# Mutating an antibody Fv against an archaeal Roadblock/LAMTOR2 domain protein

The target, a Roadblock/LAMTOR2 domain-containing protein from Archaea: MRGEIVSEIASVEGVLWSAITSNEGFVEEVRGAPAKFLESTASLLPTMIESVGPILSNVNLGEQNMVTIIGENGSIAISRINLQYSLVTQMDEGANLGLIRRFMSESVDRLRPIMN

The starting Fv, with VH and VL each numbered sequentially: VH: QVQLQQSDAELVKPGASVKISCKASGYSLYSDEIHWVKQKPEQGLEWIGYILSVDNEIKYNEKFKGKATLTADKSSSTAYMQLNSLTSEDSAVYFCKMFPPQYWGQGTTLTVSS VL: DIVMTQSQKFMSTSLGNRVSVTCKASQNVRPMFAWFQQKPGQSPKTLIYSIDLRASGVPDRFTGSGSGTDFTLTINNVQSEDLAEYFCQQGLNDPFTFGGGTKLEIK

Co-folded model of the target and the binder:
Amino acid sequence: MRGEIVSEIASVEGVLWSAITSNEGFVEEVRGAPAKFLESTASLLPTMIESVGPILSNVNLGEQNMVTIIGENGSIAISRINLQYSLVTQMDEGANLGLIRRFMSESVDRLRPIMN
Amino acid sequence: QVQLQQSDAELVKPGASVKISCKASGYSLYSDEIHWVKQKPEQGLEWIGYILSVDNEIKYNEKFKGKATLTADKSSSTAYMQLNSLTSEDSAVYFCKMFPPQYWGQGTTLTVSS
Amino acid sequence: DIVMTQSQKFMSTSLGNRVSVTCKASQNVRPMFAWFQQKPGQSPKTLIYSIDLRASGVPDRFTGSGSGTDFTLTINNVQSEDLAEYFCQQGLNDPFTFGGGTKLEIK
């Protein structure tokens, strides 16, 4: 089930929360300690998608696969599941980004056939 | 589908260096990790390291630091592994492997002979 | 380093049977776990990744299962082309270690 997939990601050391969001900004599943950051992140997702698409097209990088935003106190990673949904994970500064990147990629492969 | 095409078998002398290539076709090498794996007869598989060319992230198995150097050429979708100061212990089949998704190259046999 | 142990080095079976190959990790690696098939004289081929996801083009008679440390590759209706060595690998923490392999023989 999709909730178990998200829960496994949220259980990784350094992950604060993970969620499935619609690309229109609605939260479908969430696990971990999302607090107020989830709502603000989800509400910005449509704008990010609209901005990133033209950039990728202009430099011939193809479709958005993953966006990683690195701040002073942690990171947010956003992976495209399909045209309607994205997987979002917030991490603290101690998290293993390589692991989370690989984990989210495989999780997207598991989610895609069960998300409409 | 992704195909990873590796360079031809090499026969080299001890102390030399060799550079093995791994070219992706039908897929961009840029945003995926290219891993390298060593296989000696009867000794199984050893992970050497990976390169992710989009942000120049390179990780090595500590065992292969100084032995292997990983690079990539984004314009040709080719990853490279250079092996230095070759000895007979370096004779093996070397594979590149994409991860994720997980596709393997055909292998490059390296023979180091005195 | 995470040690991956395949306790059976050799297995023998007959066409049509079901066989299970096992792998044990020295610590929890869930879900970063994969199975590879290597036929004689060939490079490895990915069969299963993320414990139970079948790679593209792999027949559905190959299934993966496992917990965090104990993993099983099940081959149903064994075919002659399944003559190969099977390796597990964890992808959780570098170095990304492999099991020692299990050679499957078919009578």
């Amino acid at each position: 089930m999709r909730g178990e997939i998200v829960s496994e990601i949220a259980s990784v050391e350094g992950v604060l929360w993970s969620a499935i969001t619609s690309n229109e900004g609605f939260v479908e599943e969430v696990r971990g300690a999302p607090a107020k950051f989830l709502e603000s992140t989800a509400s910005l997702l449509p704008t990010m998608i609209e901005s990133v698409g033209p950039i990728l097209s202009n430099v011939n990088l193809g479709e958005q696969n993953m966006v990683t935003i690195i701040g002073e106190n942690g990171s947010i990673a956003i992976s495209r599941i399909n045209l309607q949904y994205s997987l979002v994970t917030q991490m603290d500064e101690g998290a293993n980004l390589g692991l989370i990147r690989r984990f989210m990629s495989e999780s997207v492969d598991r989610l895609r056939p069960i998300m409409n | 589908q992704v195909q990873l095409q590796q360079s031809d078998a090499e026969l080299v002398k001890p102390g030399a260096s060799v550079k093995i290539s791994c070219k992706a076709s039908g897929y961009s090498l840029y945003s995926d990790e290219i891993h390298w794996v060593k296989q000696k007869p009867e000794q199984g598989l050893e992970w050497i390291g990976y390169i992710l060319s989009v942000d120049n992230e390179i990780k090595y198995n500590e065992k292969f630091k100084g032995k292997a150097t990983l690079t990539a050429d984004k314009s040709s979708s080719t990853a490279y592994m250079q092996l230095n100061s070759l000895t007979s212990e370096d004779s093996a089949v070397y594979f590149c492997k994409m991860f994720p998704p997980q596709y393997w190259g055909q292998g490059t046999t390296l023979t180091v002979s005195s | 380093d995470i040690v991956m142990t395949q306790s059976q080095k050799f297995m023998s079976t007959s066409l049509g049977n079901r066989v299970s190959v096992t792998c044990k990790a020295s610590q929890n690696v869930r879900p970063m776990f994969a199975w590879f098939q290597q036929k004689p004289g060939q490079s490895p081929k990915t069969l299963i990744y993320s414990i139970d996801l079948r790679a593209s083009g792999v027949p559905d008679r190959f299934t993966g299962s496992g917990s965090g440390t104990d993993f099983t590759l099940t081959i149903n209706n064994v075919q002659s082309e399944d003559l190969a060595e099977y390796f597990c690998q964890q992808g959780l923490n570098d170095p990304f270690t492999f099991g020692g392999g299990t050679k499957l023989e078919i009578k």

Every structure and binding outcome here comes from computation rather than experiment.

## VH S31R + VH P100L

VH S31R + VH P100L likely makes a far poorer binder than the running best, the starting design. VH S31 has no steady contact, while VH P100 in CDR-H3 rests against target R102 and S105. Leucine may disturb a loop shaped by proline, but the variant cannot be placed reliably on the target, and either mutation could be responsible.

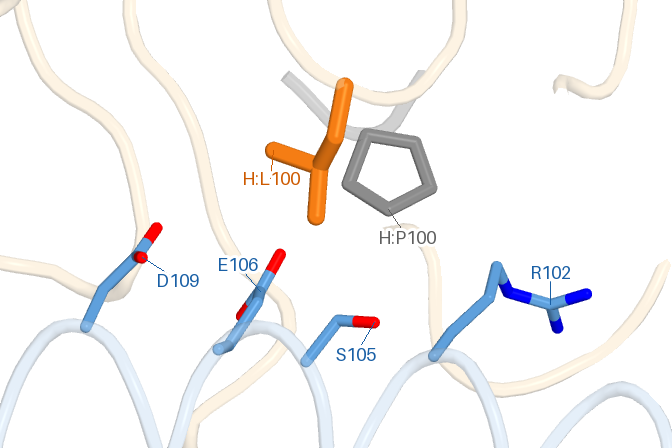
VH P100L near target R102, S105, E106 and D109, with the old side chain gray, the new one orange and target residues blue. Each close-up shows one of several predicted models, with close polar atoms joined by dashes; a bond that most other predictions lack is treated as absent in the text.

## VL L53I

The binder carrying VL L53I is predicted to underperform the running best by a wide margin. VL L53 in CDR-L2 lies against target R110, and with isoleucine no dependable complex emerges. The two side chains are equally large, which suggests that branching close to the backbone fits poorly here.

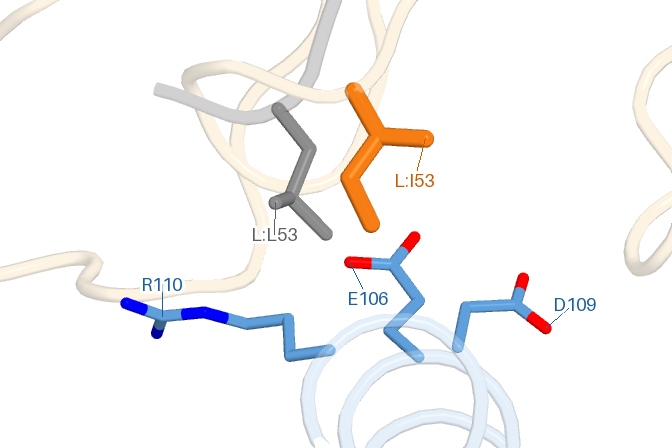
VL L53I beside target E106, D109 and R110.

## VH S31F + VL P31D

VH S31F + VL P31D decreases the binder's predicted affinity. VH S31 contributes no stable contact, but VL P31 in CDR-L1 touches target F103. The new binding geometry is uncertain. Aspartate plausibly suits that aromatic neighbor poorly, especially with target E8 nearby, though its effect is not isolated.

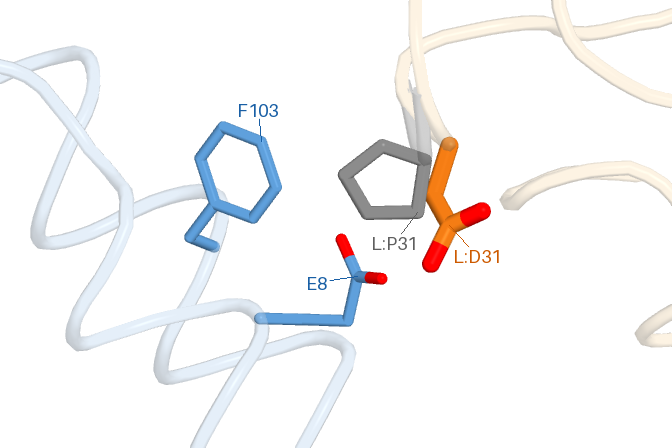
VL P31D with target E8 and F103.

## VH P100A + VL M32Y

Next to the running best, VH P100A + VL M32Y is expected to bind worse. Besides replacing the proline against target R102 and S105, it changes the CDR-L1 methionine nestled among target R102, F103 and E106. The model settles on no clear arrangement. A rigid tyrosine ring may be too bulky where flexible methionine fits.

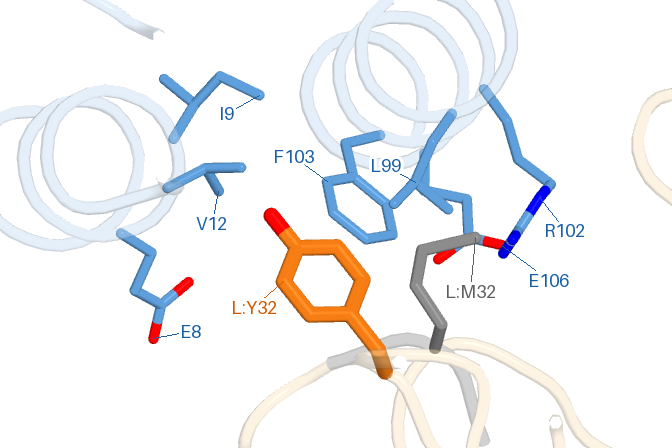
VL M32Y among target residues including L99, R102, F103 and E106.

## VL L53I + VL F96Y

Modelled with the target, VL L53I + VL F96Y seems a weaker binder. VL L53 contacts target R110, and VL F96 in CDR-L3 contacts target R102. The loss is smaller than with VL L53I alone, but neither variant has a trustworthy structure to explain the difference.

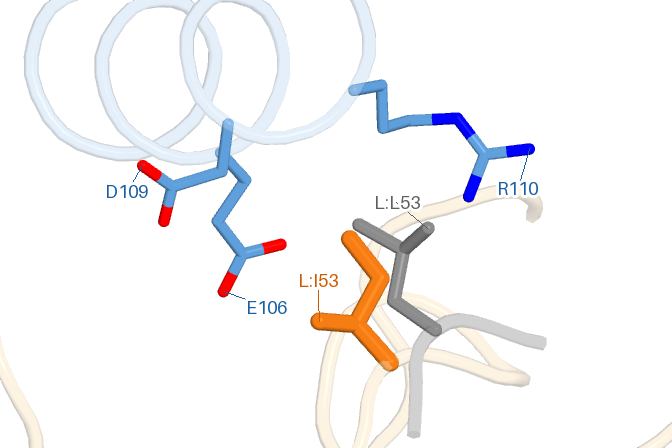
VL L53I next to target E106, D109 and R110.

## VL Y49W + VL L53S

Following VL Y49W + VL L53S, the complex shows severely impaired predicted binding. The framework residue VL Y49 leans on target E106 and D109 and hydrogen-bonds to D109. Tryptophan lacks its hydroxyl, and serine offers target R110 little of leucine's surface. Either loss could matter, since the new interface is unresolved.

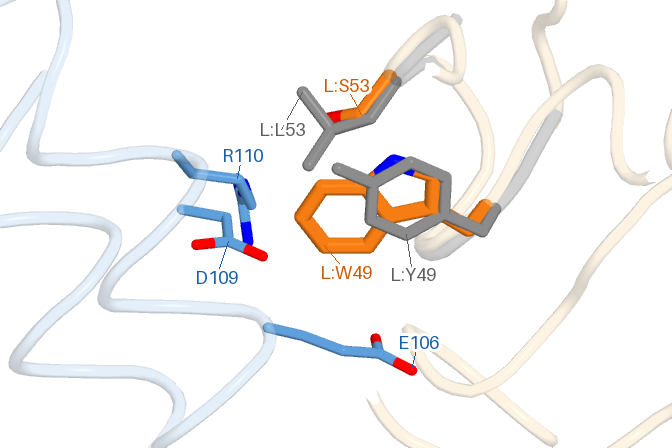
VL Y49W and VL L53S facing target E106, D109 and R110.

## VL M32L

VL M32L likely gives a better binder than the running best. Leucine keeps methionine's contacts with target R102 and E106 but, in this model, gives up F103. Meanwhile, VL G91 and VL L92 in CDR-L3 gain backbone hydrogen bonds to target R102. The more compact side chain may let that loop settle against the arginine. This variant becomes the running best.

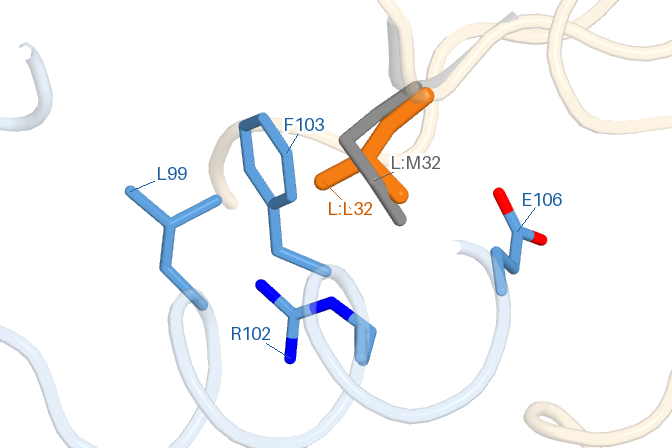
VL M32L amid target L99, R102, F103 and E106.

## VL L32E + VL L53S

With VL L32E + VL L53S, the binder is predicted to fall far short of the running best. The leucines it replaces cover target R102 and E106 (VL L32) and target D109 and R110 (VL L53). No reliable docking results. Both mutations remove nonpolar packing, and the new glutamate may also repel target E106.

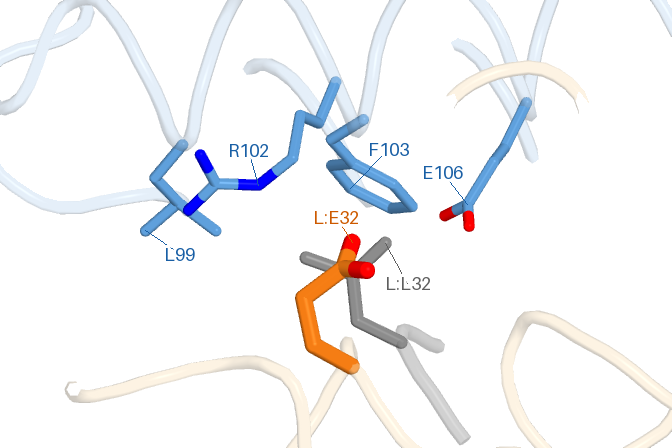
VL L32E with target L99, R102, F103 and E106.

## VH E57R + VL D52L

VH E57R + VL D52L sharply lowers predicted affinity. VH E57 in CDR-H2 forms a salt bridge with target R101, and VL D52 in CDR-L2 forms one with target R110. The variant's orientation is in doubt, but reversing one charge and removing the other plausibly spoils the match to these arginines.

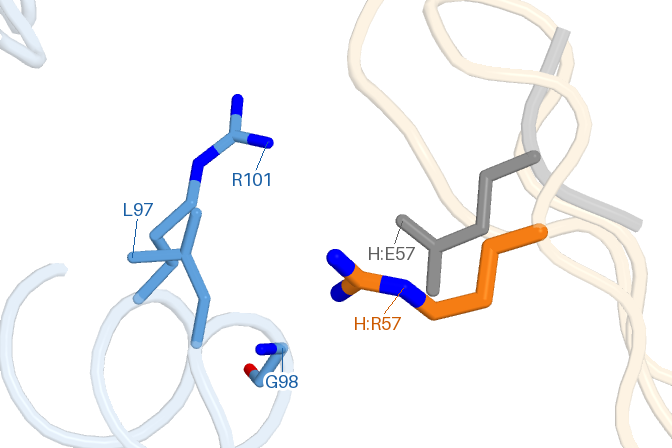
VH E57R near target L97, G98 and R101.

## VH E33Y + VL S50Y

Compared with the running best, VH E33Y + VL S50Y is expected to bind much worse. VH E33 in CDR-H1 forms salt bridges with target R101 and R102. VL S50 in CDR-L2 sits against target E106 and hydrogen-bonds to R110 through both backbone and side chain. With no credible complex to inspect, lost charge and crowding are both possible causes.

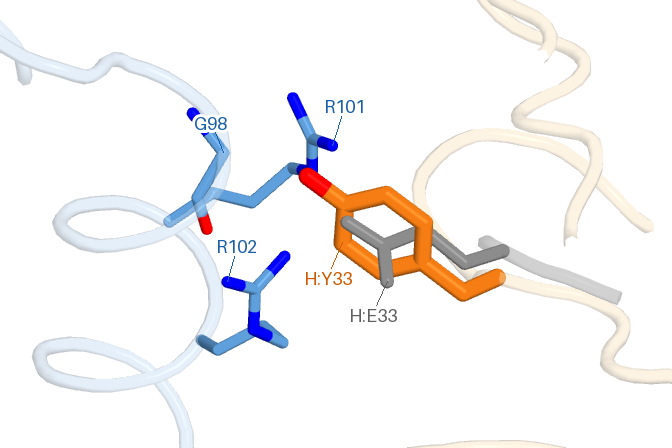
VH E33Y, laid onto the earlier design's pose, with target G98, R101 and R102.

## VL P31M + VL L32W

In the model, VL P31M + VL L32W appears a much weaker binder. VL P31 meets target F103 and VL L32 meets target R102 and E106, but their replacements yield no well-defined interface. Tryptophan, like tyrosine earlier, may overfill VL position 32, although neither ring is tested alone.

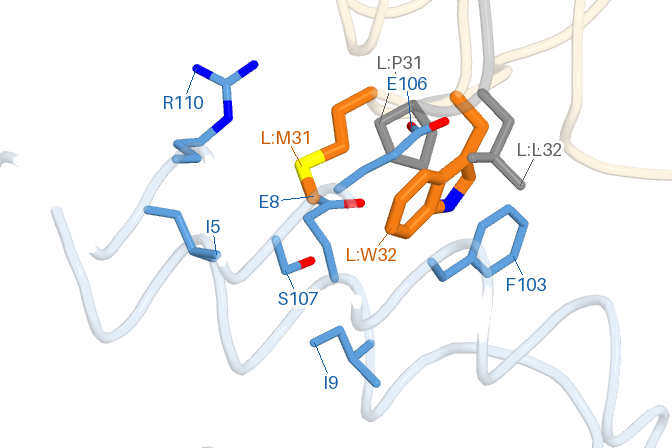
VL P31M and VL L32W near target residues including E8, F103, E106 and R110.

## VH L52Y + VL L92F

After VH L52Y + VL L92F, predicted binding improves. In CDR-H2, VH L52 only grazes target R101, whereas tyrosine lies firmly against it. VL F92 keeps the leucine's contact with target L99 but loses its backbone hydrogen bond to R102. Broader aromatic surfaces may outweigh that loss, though the credit cannot be divided. Both mutations join the running best.

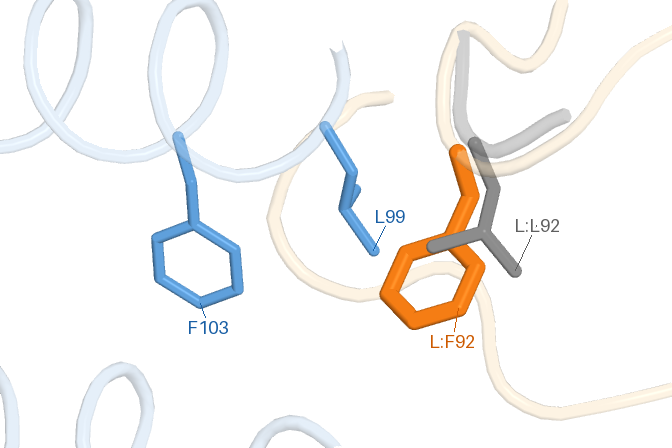
VL L92F beside target L99 and F103.

## VH F99M + VL S50A

VH F99M + VL S50A is likely a poorer binder than the running best. Methionine in CDR-H3 still touches target R102. Alanine retains the contact with target E106 and the backbone hydrogen bond to R110, but loses the side-chain bond, and VH P100 parts from target S105. The missing serine hydroxyl is a plausible cause, though unproven.

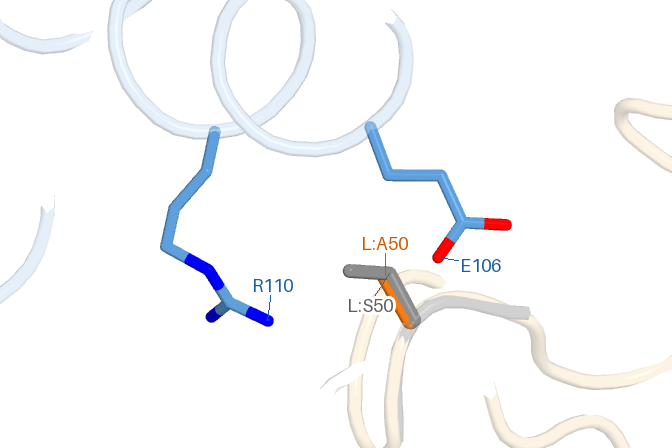
VL S50A with target E106 and R110.

## VL P31I + VL G91T

The binder carrying VL P31I + VL G91T is predicted to outperform the running best. Proline reaches only target F103, while isoleucine also reaches E106 and R110. Threonine preserves glycine's backbone hydrogen bond to target R102. VL R30 gains a hydrogen bond to target S11 and contact with F103, as VH P100 loses target S105. Fuller packing by CDR-L1 may explain the gain, and both mutations are carried forward.

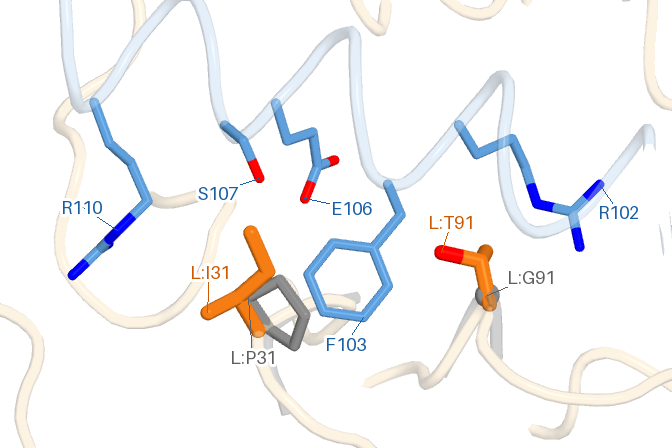
VL P31I and VL G91T along target R102, F103, E106, S107 and R110.

## VH F99V + VL N93Q

VH F99V + VL N93Q leaves predicted affinity essentially unaltered. VH F99 lies against target R102 and E106, and VL N93 in CDR-L3 just brushes target L99. Neither replacement holds a steady contact, so the phenylalanine's packing seems dispensable here. The running best stays as it is.

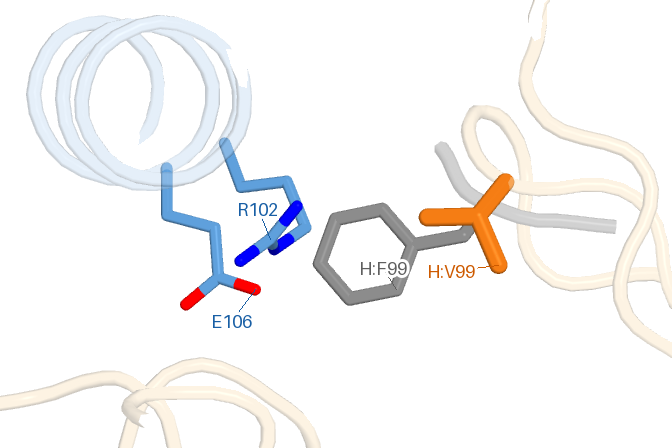
VH F99V near target R102 and E106.

## VH Y50I + VH F99Y

Against the running best, VH Y50I + VH F99Y is expected to bind better. Isoleucine in CDR-H2 gives up the tyrosine's hydrogen bond to target R101. VH Y99 stays on target R102, loses E106 and adds a hydrogen bond to S105. Nearby, VH D32 takes over the salt bridge to target R101 from VH E33, and VH Y52 shifts from R101 to N96 and G98. The new hydroxyl, the rearrangement or both may help, and the pair enters the running best.

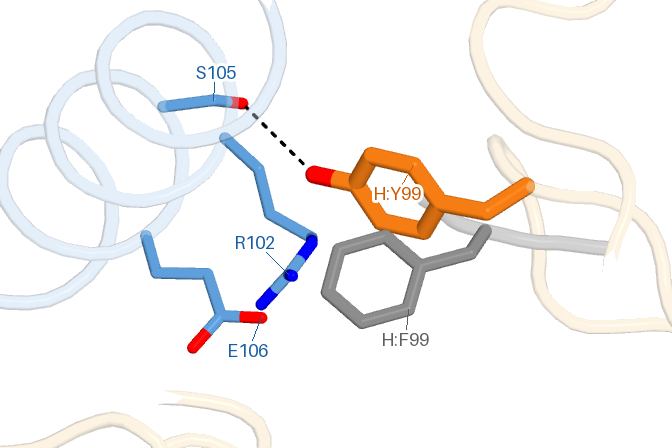
VH F99Y with target R102, S105 and E106.

## VL R30F + VL D52S

Modelled in the complex, VL R30F + VL D52S seems no different as a binder. Phenylalanine keeps the arginine's contacts with target E8 and F103 but not its hydrogen bond to S11. Serine trades the salt bridge with target R110 for a hydrogen bond, and VH Y99 loses its bond to target S105. Neither charge appears essential in this combination, and the pair is not kept.

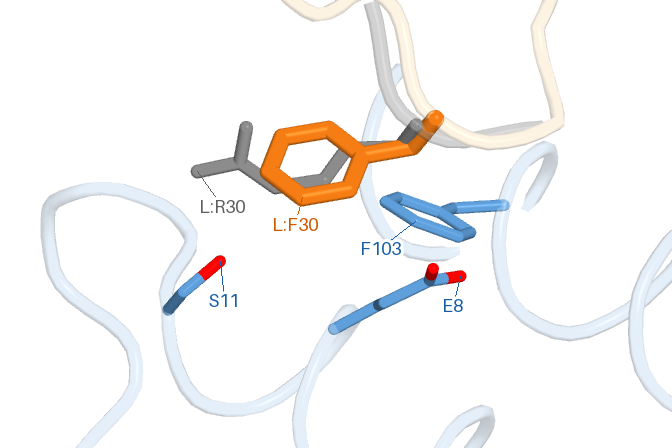
VL R30F beside target E8, S11 and F103.

## What the predictions favor

The best design overall carries VH Y50I + L52Y + F99Y and VL P31I + M32L + G91T + L92F. It is predicted to bind far better than the start, with a confidently modelled interface.

Its sequence is: VH: QVQLQQSDAELVKPGASVKISCKASGYSLYSDEIHWVKQKPEQGLEWIGIIYSVDNEIKYNEKFKGKATLTADKSSSTAYMQLNSLTSEDSAVYFCKMYPPQYWGQGTTLTVSS VL: DIVMTQSQKFMSTSLGNRVSVTCKASQNVRILFAWFQQKPGQSPKTLIYSIDLRASGVPDRFTGSGSGTDFTLTINNVQSEDLAEYFCQQTFNDPFTFGGGTKLEIK

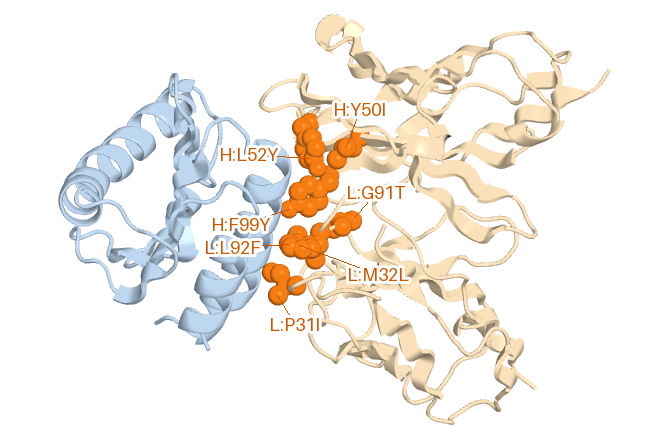
The whole final complex, with the target pale blue, the binder pale orange and side chains that differ from the start as orange spheres.

The predictions favor a binder that follows the target helix from L97 to R110 and gives its arginines polar partners. In the final model, VH D32 pairs with target R101, and VH E33 and VL T91 hold target R102. At target R110, they favor a small hydroxyl at VL 50, leucine at VL 53 and aspartate at VL 52, where serine also seems tolerated. Tyrosines at VL 49 and VH 99 supply hydrogen bonds to target D109 and S105.

Around target F103, they favor nonpolar side chains of suitable size: isoleucine at VL 31, leucine at VL 32 and phenylalanine at VL 92. VH Y52 and VH V54 cover the start of the helix, near target N96 to R101.

The clearest substitution to avoid is isoleucine at VL 53. Evidence from paired mutations also argues, less firmly, against rings or negative charge at VL 32, replacing VL Y49, VL S50 or VH P100, and removing the acids at VH 33 and VH 57.